A phenylalanine sat in the target's binding strand with a lysine, a glutamine and an isoleucine of the starting binder gathered around it. The target was a leucine-rich repeat-containing N-terminal plant-type domain-containing protein from Pentapetalae, and the design was a 76-residue minibinder.

Target sequence: MWNNISGEIPVEIGNITSLELIFLSGNELTGAVPEQLGFLPNLRIMQIDDNKLSGPIPLSFANLNKTKHFHMNNNSLSGQIPAELSKLPNLIHLLLDNNNFSGILPPELSKTPNLTILYAFLFCPMCIVT

Starting binder: QKLKNELEIKLKVQLENGNIYEARRPIERYEDGSIEAAPLRIRKVNSPEGRKVVKDPEIRRRLAEMFPGIEVEFVD

Backbone model:
Amino acid sequence: MWNNISGEIPVEIGNITSLELIFLSGNELTGAVPEQLGFLPNLRIMQIDDNKLSGPIPLSFANLNKTKHFHMNNNSLSGQIPAELSKLPNLIHLLLDNNNFSGILPPELSKTPNLTILYAFLFCPMCIVT
Amino acid sequence: QKLKNELEIKLKVQLENGNIYEARRPIERYEDGSIEAAPLRIRKVNSPEGRKVVKDPEIRRRLAEMFPGIEVEFVD
């Protein structure tokens, strides 16, 4: 079902409260990442890398207390990386490279208790030149 | 003190001049809750001859400003 998929991630996925694994890597998904994915109480792995997703990482993702792997690399995600992700107790891998994030790296992420890999790409169009 | 695990931070940074820099920071976590973090090591990438030490003082300053409160080291 989730092969060669296009269009947007449906917000209704957030209603599947038993969902533990999202494997949507390498598709043609577009639009924003729905905040409703952050309401999945049992989610352990989110792999949505290698798509055409845009917009920010939803702040609701700081609720994903069972999630170990966030693979969101190779999209067009933007905005600032949320410092609130540092609160995730089980997060081990946070892959955010090859996106359009901007601003600083939140220093709180260095204190994420079980994080072993943090990859990111940061763009600074307004770094202090003045 | 007894090592619990390590965090590897690996970043790429692009400035408005279009150049891309790689920044890496290993962080050691110990079982007593203490943390030992190396300086953030920054190098220029996307060079035909590989990575180069960032020498330009203005570029060094701008890169360091993206990482407030973190010791930065420019490496080969």
């Amino acid at each position: 079902m989730w092969n060669n998929i296009s269009g947007e991630i449906p917000v209704e996925i957030g209603n599947i409260t038993s969902l533990e694994l999202i494997f949507l890597s390498g598709n043609e998904l577009t639009g924003a990442v729905p905040e409703q994915l952050g309401f999945l109480p049992n989610l352990r792995i989110m792999q949505i890398d290698d798509n055409k997703l845009s917009g920010p990482i939803p702040l609701s993702f700081a609720n994903l207390n069972k999630t170990k792997h966030f693979h969101m690399n190779n999209n067009s995600l933007s905005g600032q990386i949320p410092a609130e992700l540092s609160k995730l107790p089980n997060l081990i891998h946070l892959l955010l490279d090859n996106n359009n994030f901007s601003g600083i790296l939140p220093p709180e992420l260095s204190k994420t208790p079980n994080l072993t890999i943090l990859y990111a790409f940061l763009f600074c169009p307004m770094c202090i030149v003045t | 003190q007894k090592l619990k695990n390590e965090l590897e931070i690996k970043l790429k940074v692009q400035l408005e001049n279009g150049n891309i820099y790689e920044a890496r920071r290993p962080i050691e976590r110990y079982e007593d809750g203490s943390i030992e973090a190396a300086p953030l090591r920054i190098r220029k990438v996307n060079s035909p001859e590989g990575r180069k030490v960032v020498k330009d003082p203005e570029i060094r300053r701008r890169l360091a400003e993206m990482f407030p409160g973190i010791e930065v080291e420019f490496v080969d």

That phenylalanine was target Phe121. The binder's first strand lay alongside it, hydrogen-bonding backbone to backbone from target Thr116 to Cys124. Each variant was made from the template, meaning the best design so far, and compared with it. All structures and shifts in binding were computed predictions, and none was checked by experiment.

## Variant 1: positions 10 and 16

Lys10Gln and Glu16Met on the binder left predicted binding about level with the template. Glutamine kept lysine's backbone bonds to target Leu118 and Ala120 and its packing against Tyr119, while binder residue 16 still only grazed target Cys124. Neither mutation was kept.

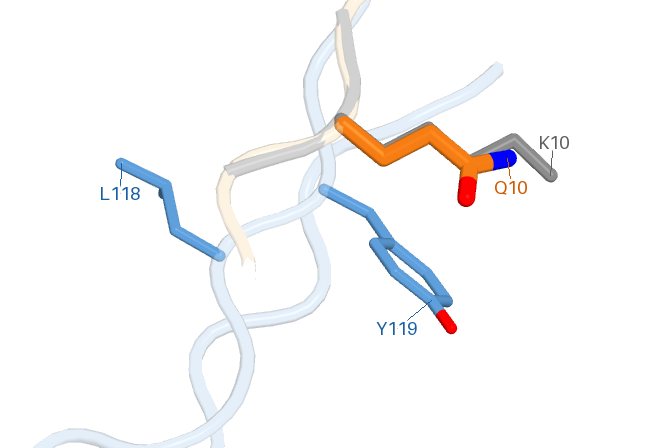
Lys10Gln beside target Leu118 and Tyr119, with the old side chain gray, the new one orange and target residues blue. In every panel, a dashed line is a polar contact in that particular model; the discussion ignores those that don't recur across predictions.

## Variant 2: position 67

Here Phe67Val was examined, and modelled binding was essentially unaffected. Valine rested against target Leu105, which phenylalanine had only brushed, while binder Met66 traded target Cys127 for Gly103. These shifts may have offset each other, and the template stood.

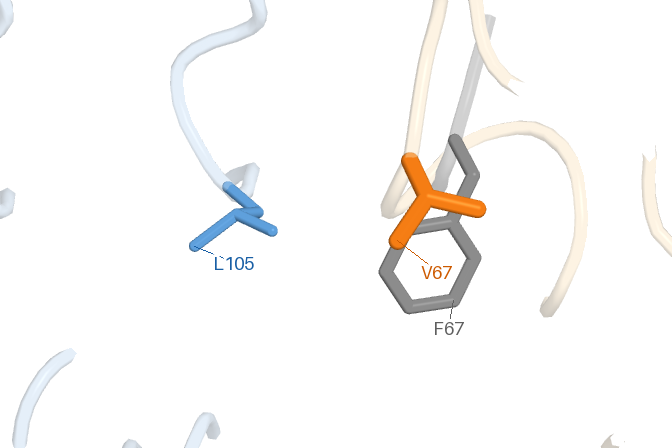
Phe67Val beside target Leu105.

## Variant 3: position 17

The binder bearing Asn17Asp was predicted to stick better than the template. This loop residue gained a negative charge but had no lasting target contact in either form, and binder Met66 left target Cys127. The contacts did not explain the gain. Asn17Asp was carried forward.

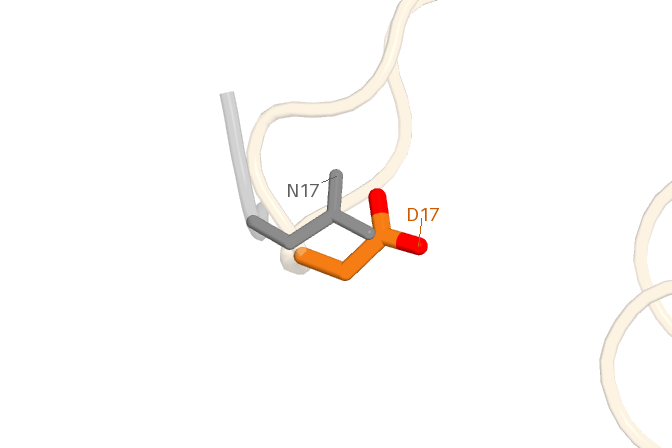
Asn17Asp, with no target residue near enough to draw.

## Variant 4: positions 8 and 67

Glu8Asp and Phe67Trp sent predicted binding far below the template. Aspartate preserved the backbone bonds to target Thr116 and Leu118, but tryptophan only skimmed target Leu105, where phenylalanine packed in the current template. Aspartate's poor fit to strands or tryptophan's bulk could have been responsible. Both were discarded.

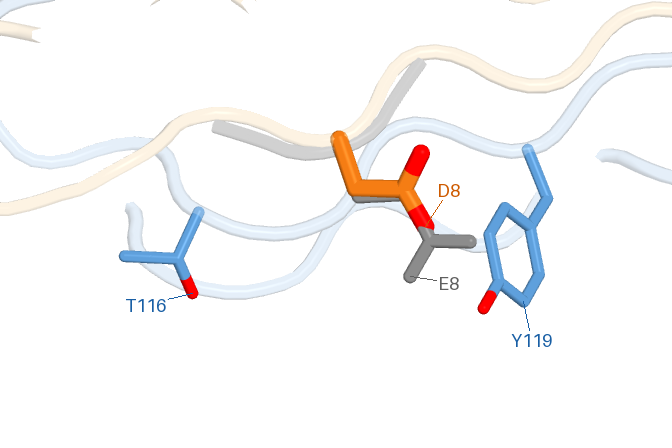
Glu8Asp near target Thr116 and Tyr119.

## Variant 5: position 12

When Lys12Arg was examined, computed binding was greatly diminished. Arginine retained the positive charge, the backbone bonds to target Ala120 and Leu122, and the packing against Phe121, so the contacts left the loss unexplained. Lysine stayed.

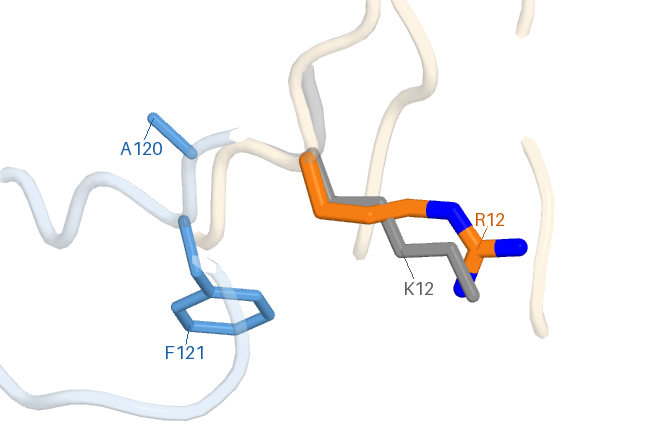
Lys12Arg beside target Ala120 and Phe121.

## Variant 6: position 70

The binder bearing Ile70Phe was expected to stick far worse than the template. Isoleucine had hardly reached target Ser110, whereas phenylalanine lay against Leu105, Pro107 and Ser110. However, binder Ile27 lost target Ser110, and binder Arg29 lost its hydrogen bonds to the backbone of target Thr112 and Leu115. The larger ring probably displaced these contacts, and it was rejected.

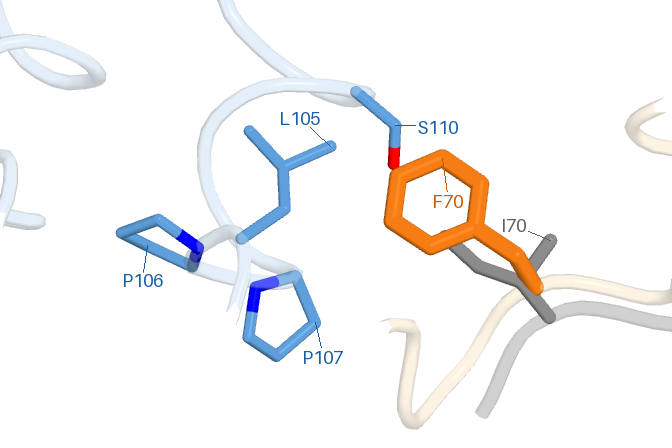
Ile70Phe with target Leu105, Pro106, Pro107 and Ser110.

## Variant 7: position 10

Lys10Tyr on the binder lowered predicted binding sharply. The backbone bonds to target Leu118 and Ala120 persisted, as did packing against Tyr119, so the contacts showed no cause. Since glutamine had been tolerated in variant 1, a flexible polar chain may have suited this spot better than a rigid ring. The template was unchanged.

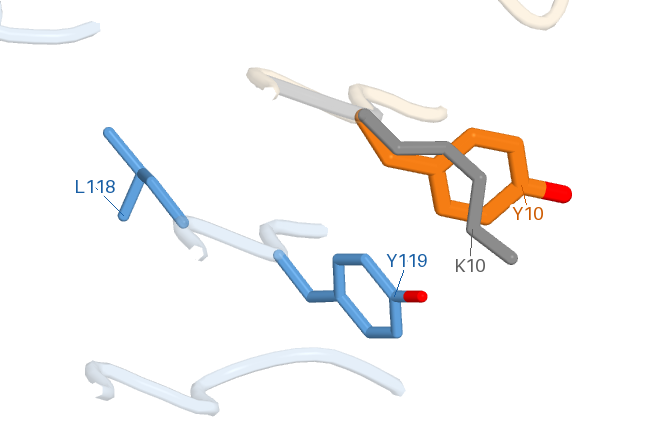
Lys10Tyr beside target Leu118 and Tyr119.

## Variant 8: positions 7 and 29

Here Leu7Asn and Arg29Met were examined, and modelled binding was severely diminished. In the template, binder Leu7 nestled among target Ser110, Leu115, Thr116 and Ile117, while binder Arg29 bonded to the target backbone. The variant could not be placed reliably, so its contacts were unknown. Losing a hydrophobic side chain, a hydrogen-bond donor or both may have loosened this end, and the pair was dropped.

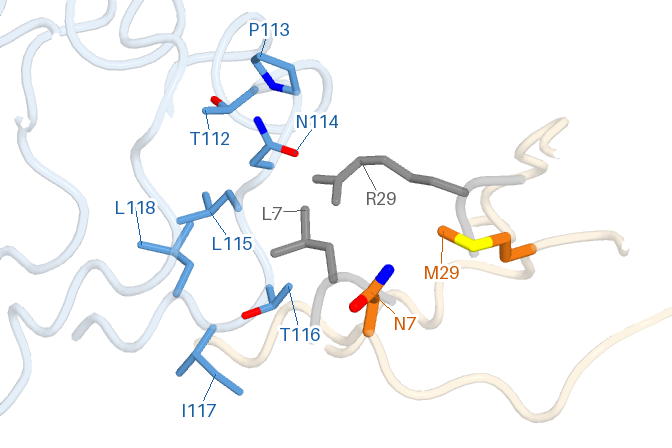
Leu7Asn and Arg29Met with the target stretch from Thr112 to Leu118.

## Variant 9: position 21

The binder bearing Tyr21Phe was predicted to hold the target better than the template did. Neither ring made steady contact with the target, so any benefit of removing the hydroxyl from this second-strand residue was presumably indirect, perhaps through the binder's own packing. Tyr21Phe joined the template.

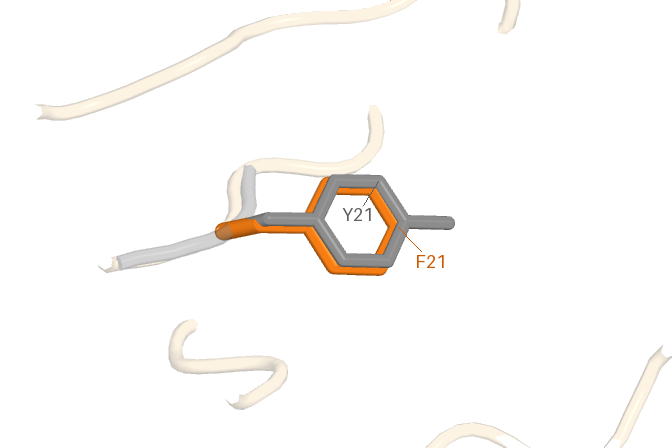
Tyr21Phe, with no target residue close enough to show.

## Variant 10: position 65

Glu65Asp left computed binding roughly flat. Both acidic side chains, on the binder's helix, only brushed target Ile104, so shortening the chain probably cost little. Glutamate was retained.

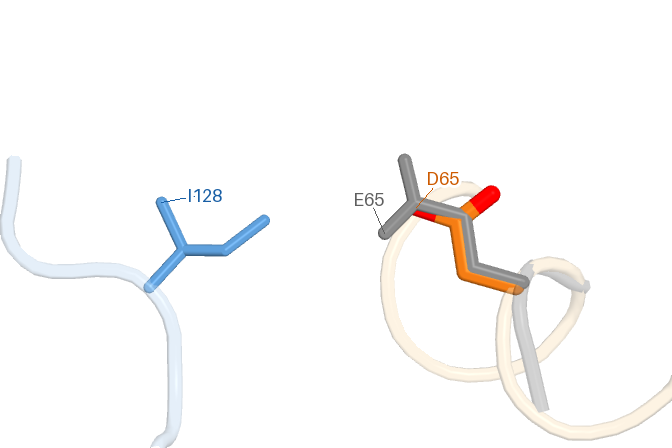
Glu65Asp shown with target Ile128.

## Variant 11: positions 15 and 56

Leu15Ala and Asp56Asn were examined together, and predicted binding was enhanced. Alanine settled against target Cys127, which leucine had only grazed, and binder residue 56 came into light contact with target Val129. Binder Asp17 gained target Ile128, and binder Ile59 gained target Ile128 and Val129, although binder Gln14 lost target Phe123.

A smaller side chain, the removal of a charge or both may have let the target's hydrophobic tail draw closer. Both mutations were carried forward.

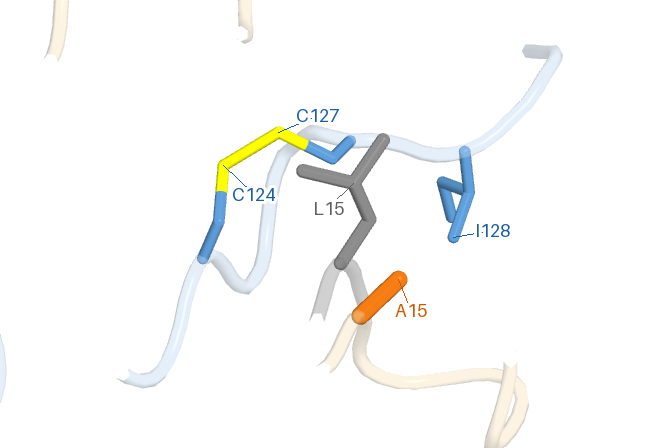
Leu15Ala with target Cys124, Cys127 and Ile128.

## Variant 12: positions 16 and 68

The binder bearing Glu16His and Pro68Val was expected to stick worse than the template. Histidine lay against target Pro125 as glutamate had, but valine replaced proline's packing against target Ile104 with glancing contacts to Ile104 and Pro107. Losing the rigid loop proline was a plausible cause, though it was not tested alone. Neither mutation was kept.

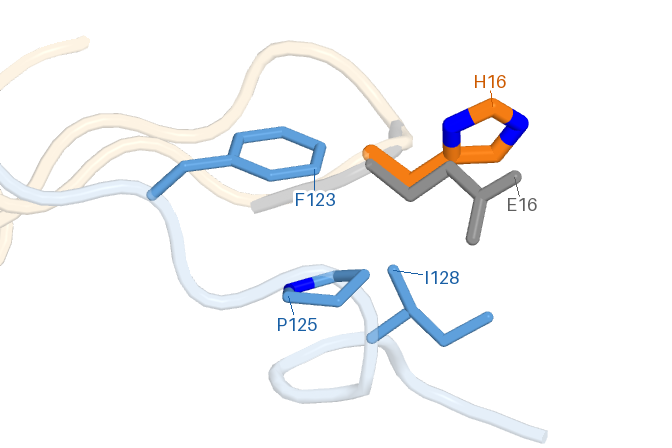
Glu16His with target Phe123, Pro125 and Ile128.

## Variant 13: positions 12 and 66

Lys12Thr and Met66Tyr brought modelled binding below the template. Threonine preserved lysine's contacts. Tyrosine still packed against target Leu122 and Cys124 and bonded to the backbone of Gly103 and Phe123, but methionine's backbone bond to target Leu105 disappeared. Binder Phe67 also left that leucine, and binder Arg25 lost its hydrogen bond to target Ser110. The losses apparently outweighed the gains, and the pair was set aside.

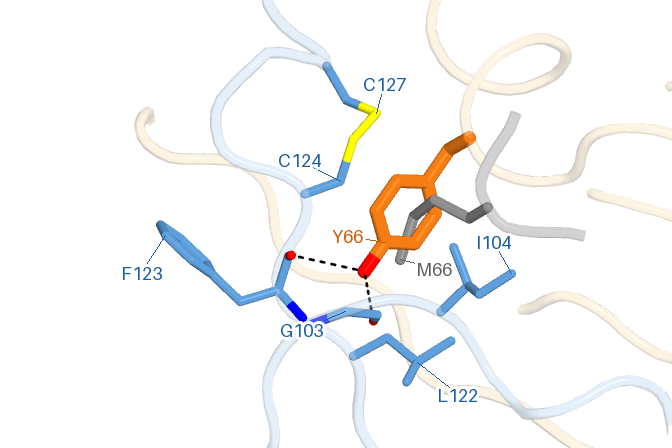
Met66Tyr among target Gly103, Ile104, Leu122, Phe123, Cys124 and Cys127.

## Variant 14: positions 10 and 13

Here Lys10Met and Val13Phe were examined, and computed binding was greatly diminished. Methionine kept lysine's contacts, while phenylalanine pressed against target Leu122 and Ile128, where valine had only skimmed Leu122 and Cys124. Nearby binder Leu11 and Gln14 gained packing, but binder Ala15, Asp17 and Arg25 lost target Cys127, Ile128 and Ser110, respectively. The ring may have crowded the target's tail, though losing lysine could also have mattered. Both mutations were dropped.

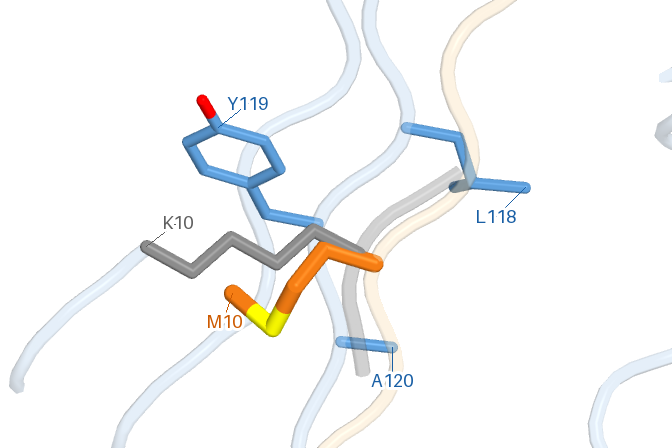
Lys10Met beside target Leu118, Tyr119 and Ala120.

## Variant 15: position 17

The binder bearing Asp17Val was predicted to stick far worse than the template. Aspartate had rested against target Ile128, but no dependable arrangement emerged for the variant. Branched valine may have disfavored a loop shape open to both asparagine and aspartate. Aspartate stayed.

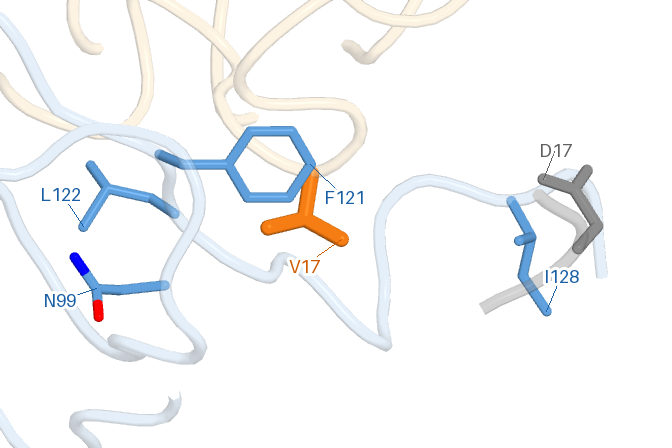
Asp17Val laid onto the earlier design's pose, with target Asn99, Phe121, Leu122 and Ile128.

## Variant 16: position 29

Arg29Glu on the binder drove predicted binding steeply down. Arginine's hydrogen bonds to the backbone of target Thr112 and Leu115 vanished, and glutamate found no lasting partner, probably because it could not donate to backbone carbonyls. Binder Ile9 also lost target Leu118, and binder Arg25 and Ile27 lost target Ser110. New packing by binder Ile59 and Pro68 evidently did not compensate, and arginine was retained.

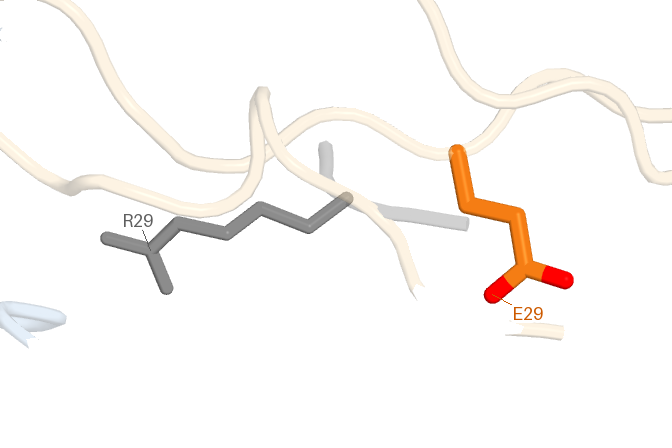
Arg29Glu, with the old binder laid onto the new pose and no target residue near enough to draw.

## The resulting design

The best design was variant 11, which carried Leu15Ala, Asn17Asp, Tyr21Phe and Asp56Asn. It was predicted to bind far better than the starting binder, and its interface was modelled with confidence.

Final binder: QKLKNELEIKLKVQAEDGNIFEARRPIERYEDGSIEAAPLRIRKVNSPEGRKVVKNPEIRRRLAEMFPGIEVEFVD

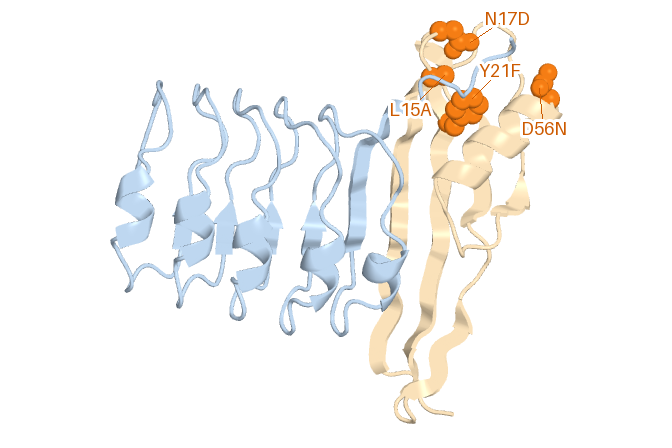
The whole final complex, with the target pale blue, the binder pale orange and side chains that differ from the start as orange spheres.

The predictions favored a binder strand paired with the target backbone through binder positions 8, 10, 12 and 14, with hydrophobic side chains at 7, 9 and 11. They preferred lysine or perhaps glutamine at 10, beside target Tyr119, and lysine at 12, beside target Phe121. At one end, they favored binder Arg29 bonding to the target backbone. At the other, they favored Asp17 and the pairing of small Ala15 with neutral Asn56, with binder Ile59 against the target's tail. Binder Met66, Phe67 and Pro68 supplied nonpolar packing, and phenylalanine was preferred at 21, away from the interface.

The predictions argued against aromatic rings at binder positions 10 and 70, and possibly 13 and 66, and against arginine at 12, valine at 17 and glutamate at 29. Added bulk fared poorly when its new contacts came at the expense of established ones.